Researcher: How does a nanobody grip an exposed strand, whose backbone needs hydrogen-bond partners while its greasy side chains need cover, with charged residues close by? That is the problem on NADH dehydrogenase [ubiquinone] 1 alpha subcomplex assembly factor 3 from Agaricomycetidae.

Target, possibly a single domain: MLAGDVPPPVQVSSITPAGIQLADGLILPSACIFLDGKVFLWNVPSNLWDGWGREHLSVFETAVPKPEILVFGTGKRMELPPPSIRGYLKEMGIQLDIMDTRNACSTYNLLAEEGRRVAAALLPYTPRQWRS

Starting nanobody: QVQLQESGGGLVQAGGSLRLSCAASGSIGILYRTDWDRQAPGKQRELVATIRSDGSTNYADSVKGRFTISRDNAKNTVYLQMNSLKPEDTAVYYCNARQLLSRYLEYLYWGQGTQVTVSS

Backbone model:
């Protein structure tokens, strides 16, 4: 039995111009959330933090079990969220770790492999229109 | 839980046809969009065709006129009819589907893929 025989449900391999690529090759073309081993495409305003509110984060309020840690990748550069968003996550008891998306993917993979209850909220390097 | 399973791939000579199937198993909500993607060795995965719940479709330019995506709601299955196949269509073909959970979230399902090989 090899170390890590139970692989994490979702693992990021790279960030490409087309989007965030998972280890199995699937490319996520827009913002995404990894939660409880599931992958979601995430409809957020294209300008970071502009027009963002609690409604964009409500999935974490209803999650069972709640993640202990949310790793938030803000794109090419780390961009600190407004106090309202930070406070909302703190009130839910979720530790918020904010970083650029490359570091977020690596951190998420590590924490998930360690068996931590970690979620990810990841923005691509290039803003993309939500595609319904 | 819900899974998508692709089938219908195989080896075919150039000019031939194949019909791929994407069947959903388990309890599945309303899927407002199902895509076929493909990935050739050493290349990035690319979108091939889309069908939406309203029946509208879109195709990549490289397959337009040769491929047709369709859905059989009774069987909960999406098909990709591939005609006039070319060696450059050789790839693993994946289906993926989106279930709308709210105006902010879509849950994503995907399968393991089916190999299509077109010989010259």
């Amino acid at each position: 039995m090899l170390a890590g025989d139970v692989p994490p449900p979702v693992q990021v391999s790279s960030i490409t111009p087309a989007g965030i690529q998972l280890a199995d090759g699937l490319i996520l073309p827009s913002a995404c959330i990894f939660l409880d081993g599931k992958v979601f495409l995430w409809n957020v305003p294209s300008n970071l933090w502009d027009g963002w509110g609690r409604e964009h984060l409500s999935v974490f309020e209803t999650a069972v079990p709640k993640p202990e840690i949310l790793v938030f990748g803000t794109g090419k550069r780390m961009e600190l969220p407004p106090p309202s968003i930070r406070g909302y996550l703190k009130e839910m008891g979720i530790q918020l770790d904010i970083m650029d998306t490359r570091n977020a993917c690596s951190t998420y993979n590590l924490l998930a492999e360690e068996g931590r209850r970690v979620a990810a909220a990841l923005l691509p390097y290039t803003p993309r229109q939500w595609r319904s | 839980q819900v899974q998508l399973q692709e089938s219908g791939g195989g080896l075919v000579q150039a000019g031939g046809s194949l019909r791929l199937s994407c069947a959903a198993s388990g309890s599945i909500g309303i899927l407002y969009r199902t895509d076929w993607d493909r990935q050739a060795p050493g290349k990035q995965r690319e979108l091939v065709a889309t069908i939406r719940s309203d029946g509208s479709t879109n195709y990549a330019d490289s397959v337009k006129g040769r491929f047709t995506i369709s859905r059989d709601n009774a069987k909960n299955t999406v098909y990709l009819q591939m005609n006039s196949l070319k060696p450059e269509d050789t790839a693993v073909y994946y289906c993926n589907a989106r279930q709308l959970l709210s105006r902010y979230l879509e849950y994503l399902y995907w399968g393991q893929g089916t190999q299509v090989t077109v010989s010259s």

Modeller: All structures and effects here come from computation, not experiment. The binder's CDR3 loop runs along that strand, with Y104, E106 and L108 pairing backbone to backbone with target N43, L41 and V39. Each step changes the incumbent, the best binder design so far, and is judged against it.

Researcher: Binder R52 hydrogen-bonds to the backbone of target S132, R98 rests on target L41, and E106 lies against target W130. What does R52D/R98K/E106Y do?

Modeller: It is predicted to impair binding. K98 and Y106 keep the old contacts, but D52 has no stable partner. The shorter, acidic side chain may be responsible, though it is not tested alone.

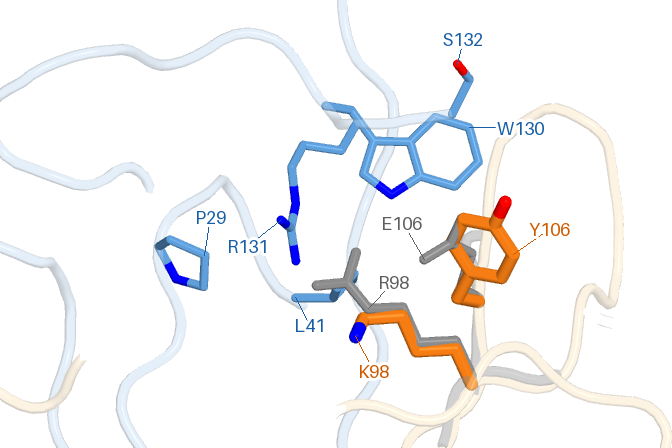
E106Y and R98K near target L41, W130 and R131, with old side chains gray, new ones orange and target residues blue. Each close-up shows one of several predicted models, with close polar atoms joined by dashes; the discussion ignores those that don't recur across predictions.

Researcher: And Y32W/L108M? Binder Y32 grazes target R131 and S132, while L108 covers target V39.

Modeller: That comes out far behind in the prediction. The binder cannot be placed reliably, so there are no contacts to explain why.

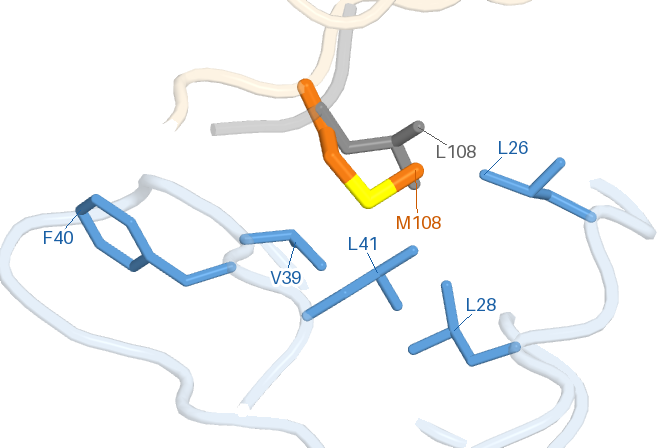
L108M laid onto the earlier design's pose, near target L26, V39 and L41.

Researcher: R52Y/Y104F/L108Q alters the side chains facing target S132, the helix residues E55 and H56, and V39, respectively. What follows?

Modeller: The modelled interface deteriorates sharply, leaving no trustworthy pose. Polar glutamine may suit the greasy strand poorly, but the other changes could contribute.

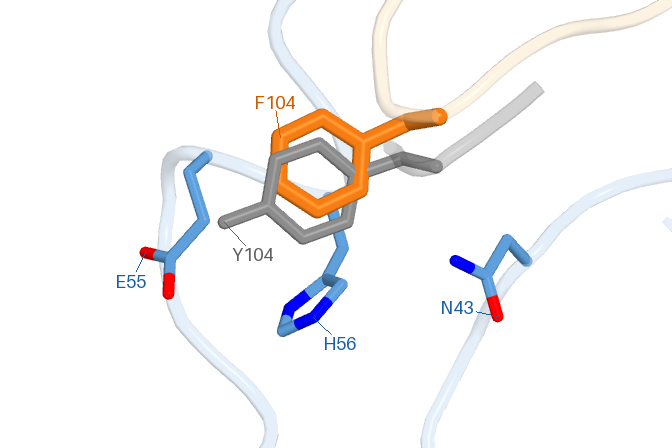
Y104F beside target N43, E55 and H56.

Researcher: What about Y104R/L108I, again replacing the tyrosine on the target helix and the leucine on V39?

Modeller: It is predicted to bind worse. Both backbone bonds survive and R104 still meets the helix, but I108 leans on target L41 instead of V39. Branching nearer the backbone may change the fit.

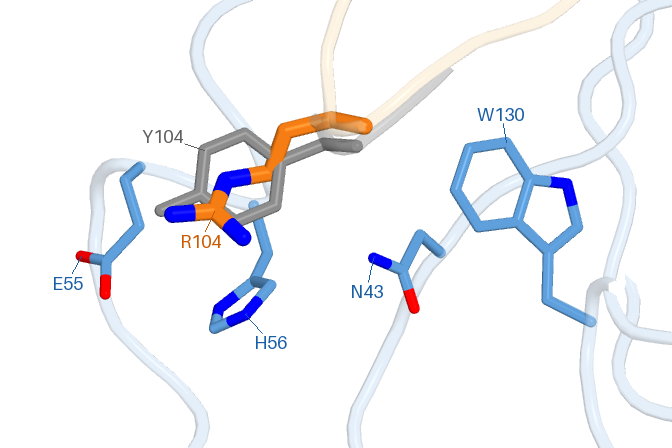
Y104R with target N43, E55, H56 and W130.

Researcher: Binder L105 nestles among target F40, W42 and V59, while Y32 skims the target's tail. How does Y32W/L105M fare?

Modeller: The prediction is about level, so the incumbent stays. W32 lies against target R131, and M105 touches target I33, F40 and V59, suggesting an adaptable hydrophobic patch. Since Y32W is tolerated here, L108M is the likelier cause of their earlier joint loss.

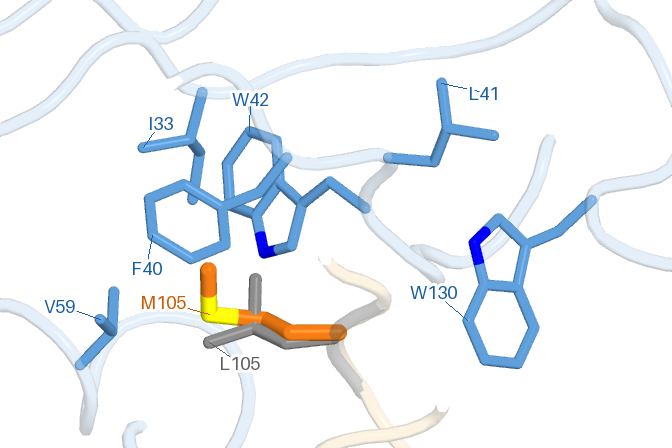
L105M among target I33, F40, W42 and V59.

Researcher: Take R33Y/R98E/Y104L. Binder R33 only brushes target S132, R98 sits on L41, and Y104 on the helix.

Modeller: Predicted binding is much worse. Y33 meets target R131, L104 keeps the helix contacts, and salt bridges link binder E98 to target R131 and binder R103 to target E55. However, binder L105, E106 and W110 lose target F40, W130 and V39, respectively. The new charge pairs apparently cannot repay that lost packing.

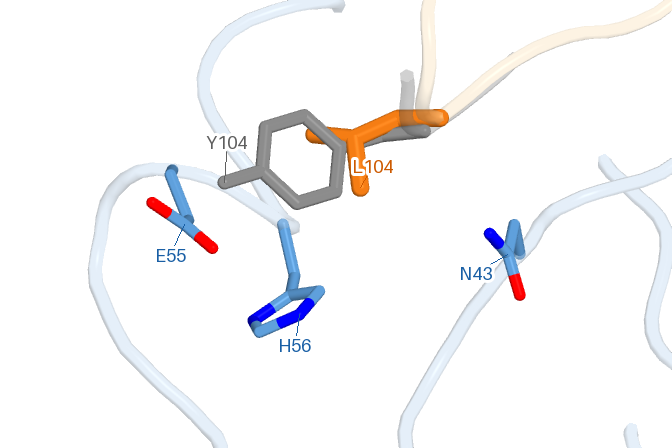
Y104L next to target N43, E55 and H56.

Researcher: And L31F/R103P? Binder L31 has no lasting contact, and R103 hydrogen-bonds through its backbone to target N43.

Modeller: The modelled interface is essentially unchanged, and neither change is kept. F31 has no partner either, and P103 preserves the bond, so the arginine side chain looks dispensable.

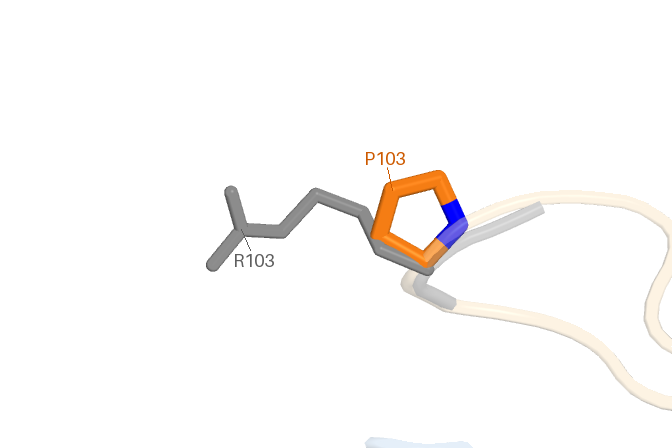
R103P, with no target residue close enough to draw.

Researcher: Binder L100 lacks a steady partner, while Y107 lies across target K38 and F40. What comes of L100R/Y107H?

Modeller: It comes out ahead in the prediction and becomes the incumbent. H107 keeps both contacts, R100 lightly touches target W130 and S132, and binder L108 gains target L26. A long polar side chain may suit the target's tail, but the credit cannot be divided.

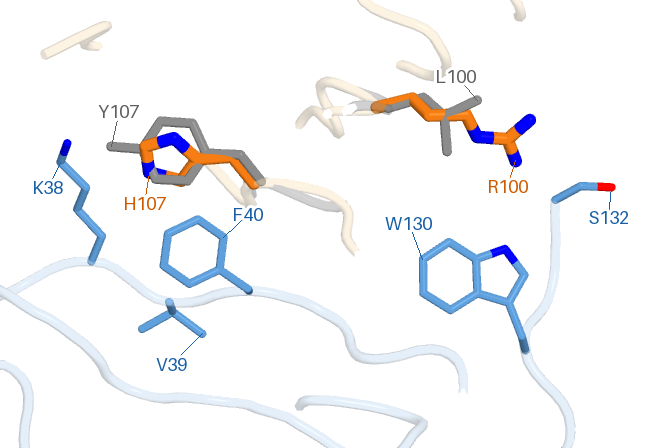
Y107H and L100R with target K38, F40, W130 and S132.

Researcher: From there, R100V/L108Y replaces that arginine by the tail and the leucine on target L26 and V39. The result?

Modeller: The pair is predicted to impair binding. Y108 spreads over target L26, L28, P29 and L41, but its side chain leaves V39. V100 loses the tail, and binder W110 no longer rests against target D24. The larger ring may disturb neighbouring packing.

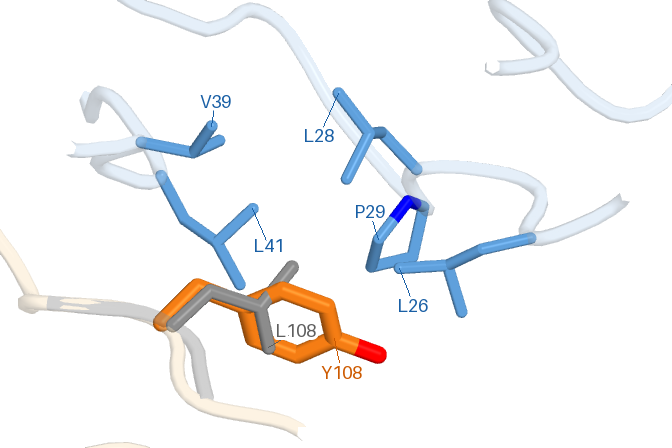
L108Y among target L26, L28, P29, V39 and L41.

Researcher: In the incumbent, Y32 rests on target S132, and R33 sits near the similarly charged target R131. What about Y32L/R33K?

Modeller: Predicted binding is about the same, and the incumbent stands. Neither new residue holds a contact. Perhaps lost packing offsets relieved repulsion, or both matter little.

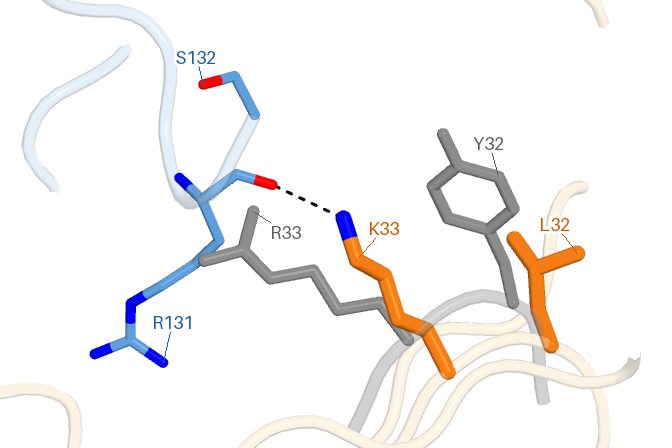
Y32L and R33K near target R131 and S132.

Researcher: And Y104L/L105Y, replacing the tyrosine on target E55 and H56 and the leucine on F40, W42 and V59?

Modeller: It roughly ties in the prediction and is not adopted. L104 keeps the old contacts. Y105 touches target I33, W42 and V59 and hydrogen-bonds to the helix backbone. Both positions seem to accept aliphatic or aromatic bulk.

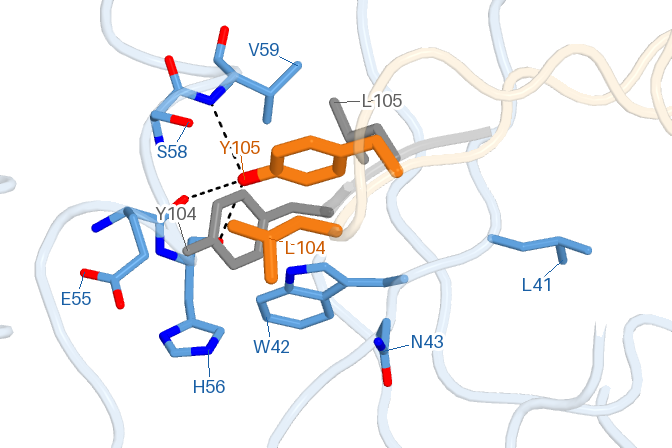
L105Y and Y104L with target W42, E55, H56, S58 and V59.

Researcher: L101S/L105Q/L108R replaces the binder leucines on target F40, on the F40, W42 and V59 patch, and on L26 and V39. What happens?

Modeller: It is predicted to bind far worse, and no dependable arrangement emerges. Three polar replacements probably strip the cover from the target's hydrophobic surface.

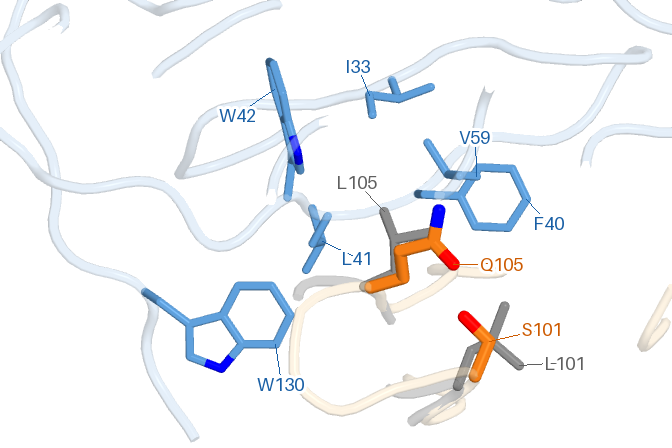
L105Q and L101S laid onto the earlier design's pose, near target F40, W42 and V59.

Researcher: What of Y32N/T34I in CDR1? Binder Y32 leans on target S132, and T34 has no consistent contact.

Modeller: The modelled interface improves, and both changes carry forward. N32 just grazes target S132, and I34 has no partner. Binder R100 gains a hydrogen bond to S132, while L105 loses target W42. The benefit may be indirect, through how the loops settle.

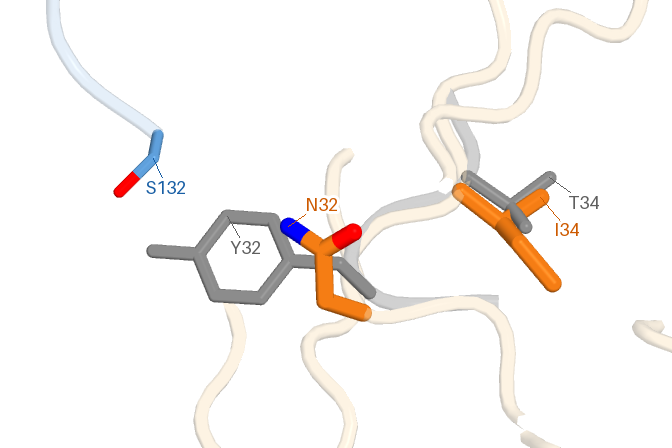
Y32N and T34I with target S132.

Researcher: And L31F/Q99E/R103P? Binder L31 and Q99 hold no contacts, and R103 has its backbone bond to target N43.

Modeller: This is predicted to improve binding and becomes the incumbent. P103 keeps the bond, F31 and E99 gain no partners, and binder R52 no longer crowds the positive target R131. Since L31F/R103P is neutral earlier, Q99E may help by tempering positive charge, but the background differs, so that is uncertain.

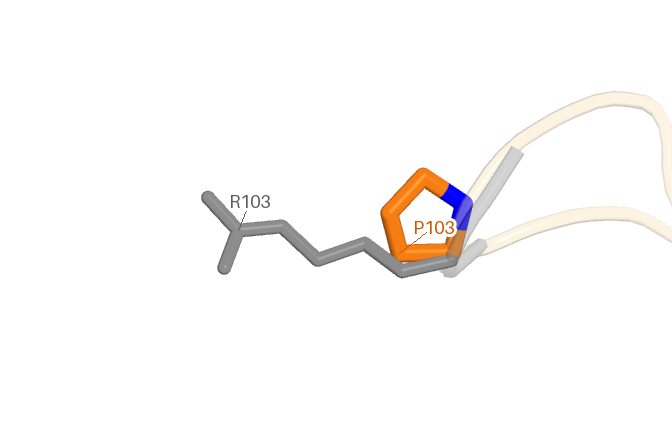
R103P, with no target residue within drawing range.

Researcher: Binder R98 now touches target L41 and hydrogen-bonds to the R131 backbone, while L108 spans target L26, V39 and L41. How does R98K/L108A do?

Modeller: The modelled interface deteriorates greatly. K98 keeps L41 but trades the hydrogen bond for a like-charge approach to R131. A108 reaches only V39, and binder R100 loses its bond to S132. Thinner packing and a looser tail probably both count.

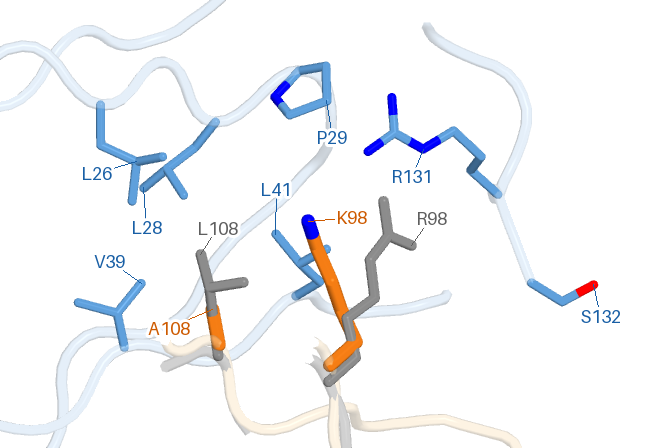
L108A and R98K with target L26, V39, L41, R131 and S132.

Researcher: Which design is best overall?

Modeller: The one carrying L31F/Y32N/T34I/Q99E/L100R/R103P/Y107H. Its interface is confidently modelled, and it is predicted to bind far better than the start.

Its sequence: QVQLQESGGGLVQAGGSLRLSCAASGSIGIFNRIDWDRQAPGKQRELVATIRSDGSTNYADSVKGRFTISRDNAKNTVYLQMNSLKPEDTAVYYCNARERLSPYLEHLYWGQGTQVTVSS

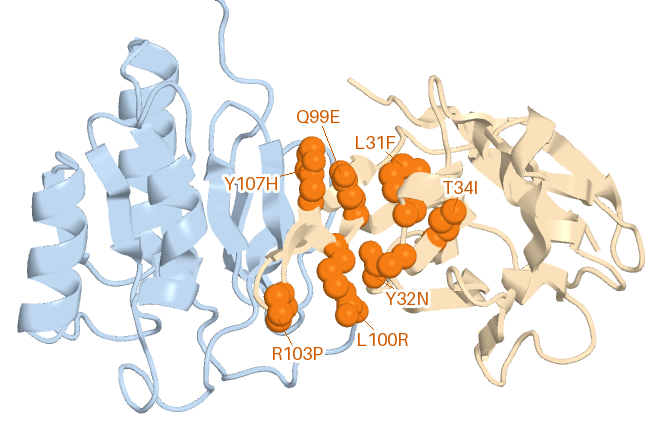
The whole final complex, with the target pale blue, the binder pale orange and side chains that differ from the start as orange spheres.

Researcher: So what does this target want from a binder?

Modeller: The predictions favor backbone pairing through binder positions 104, 106 and 108, with hydrophobic cover from L101, L105, L108 and framework W110. Leucine looks best at 108: every variant replacing it falls behind, though always alongside other changes. Position 105 tolerates methionine, or tyrosine together with leucine at 104, while histidine serves at 107 and proline at 103.

At the target's tail, they favor hydrogen bonds from binder arginines 33, 52, 98 and 100, without positive charge crowding target R131. They argue against making the CDR3 leucines small or strongly polar, and against gaining salt bridges at the cost of hydrophobic packing.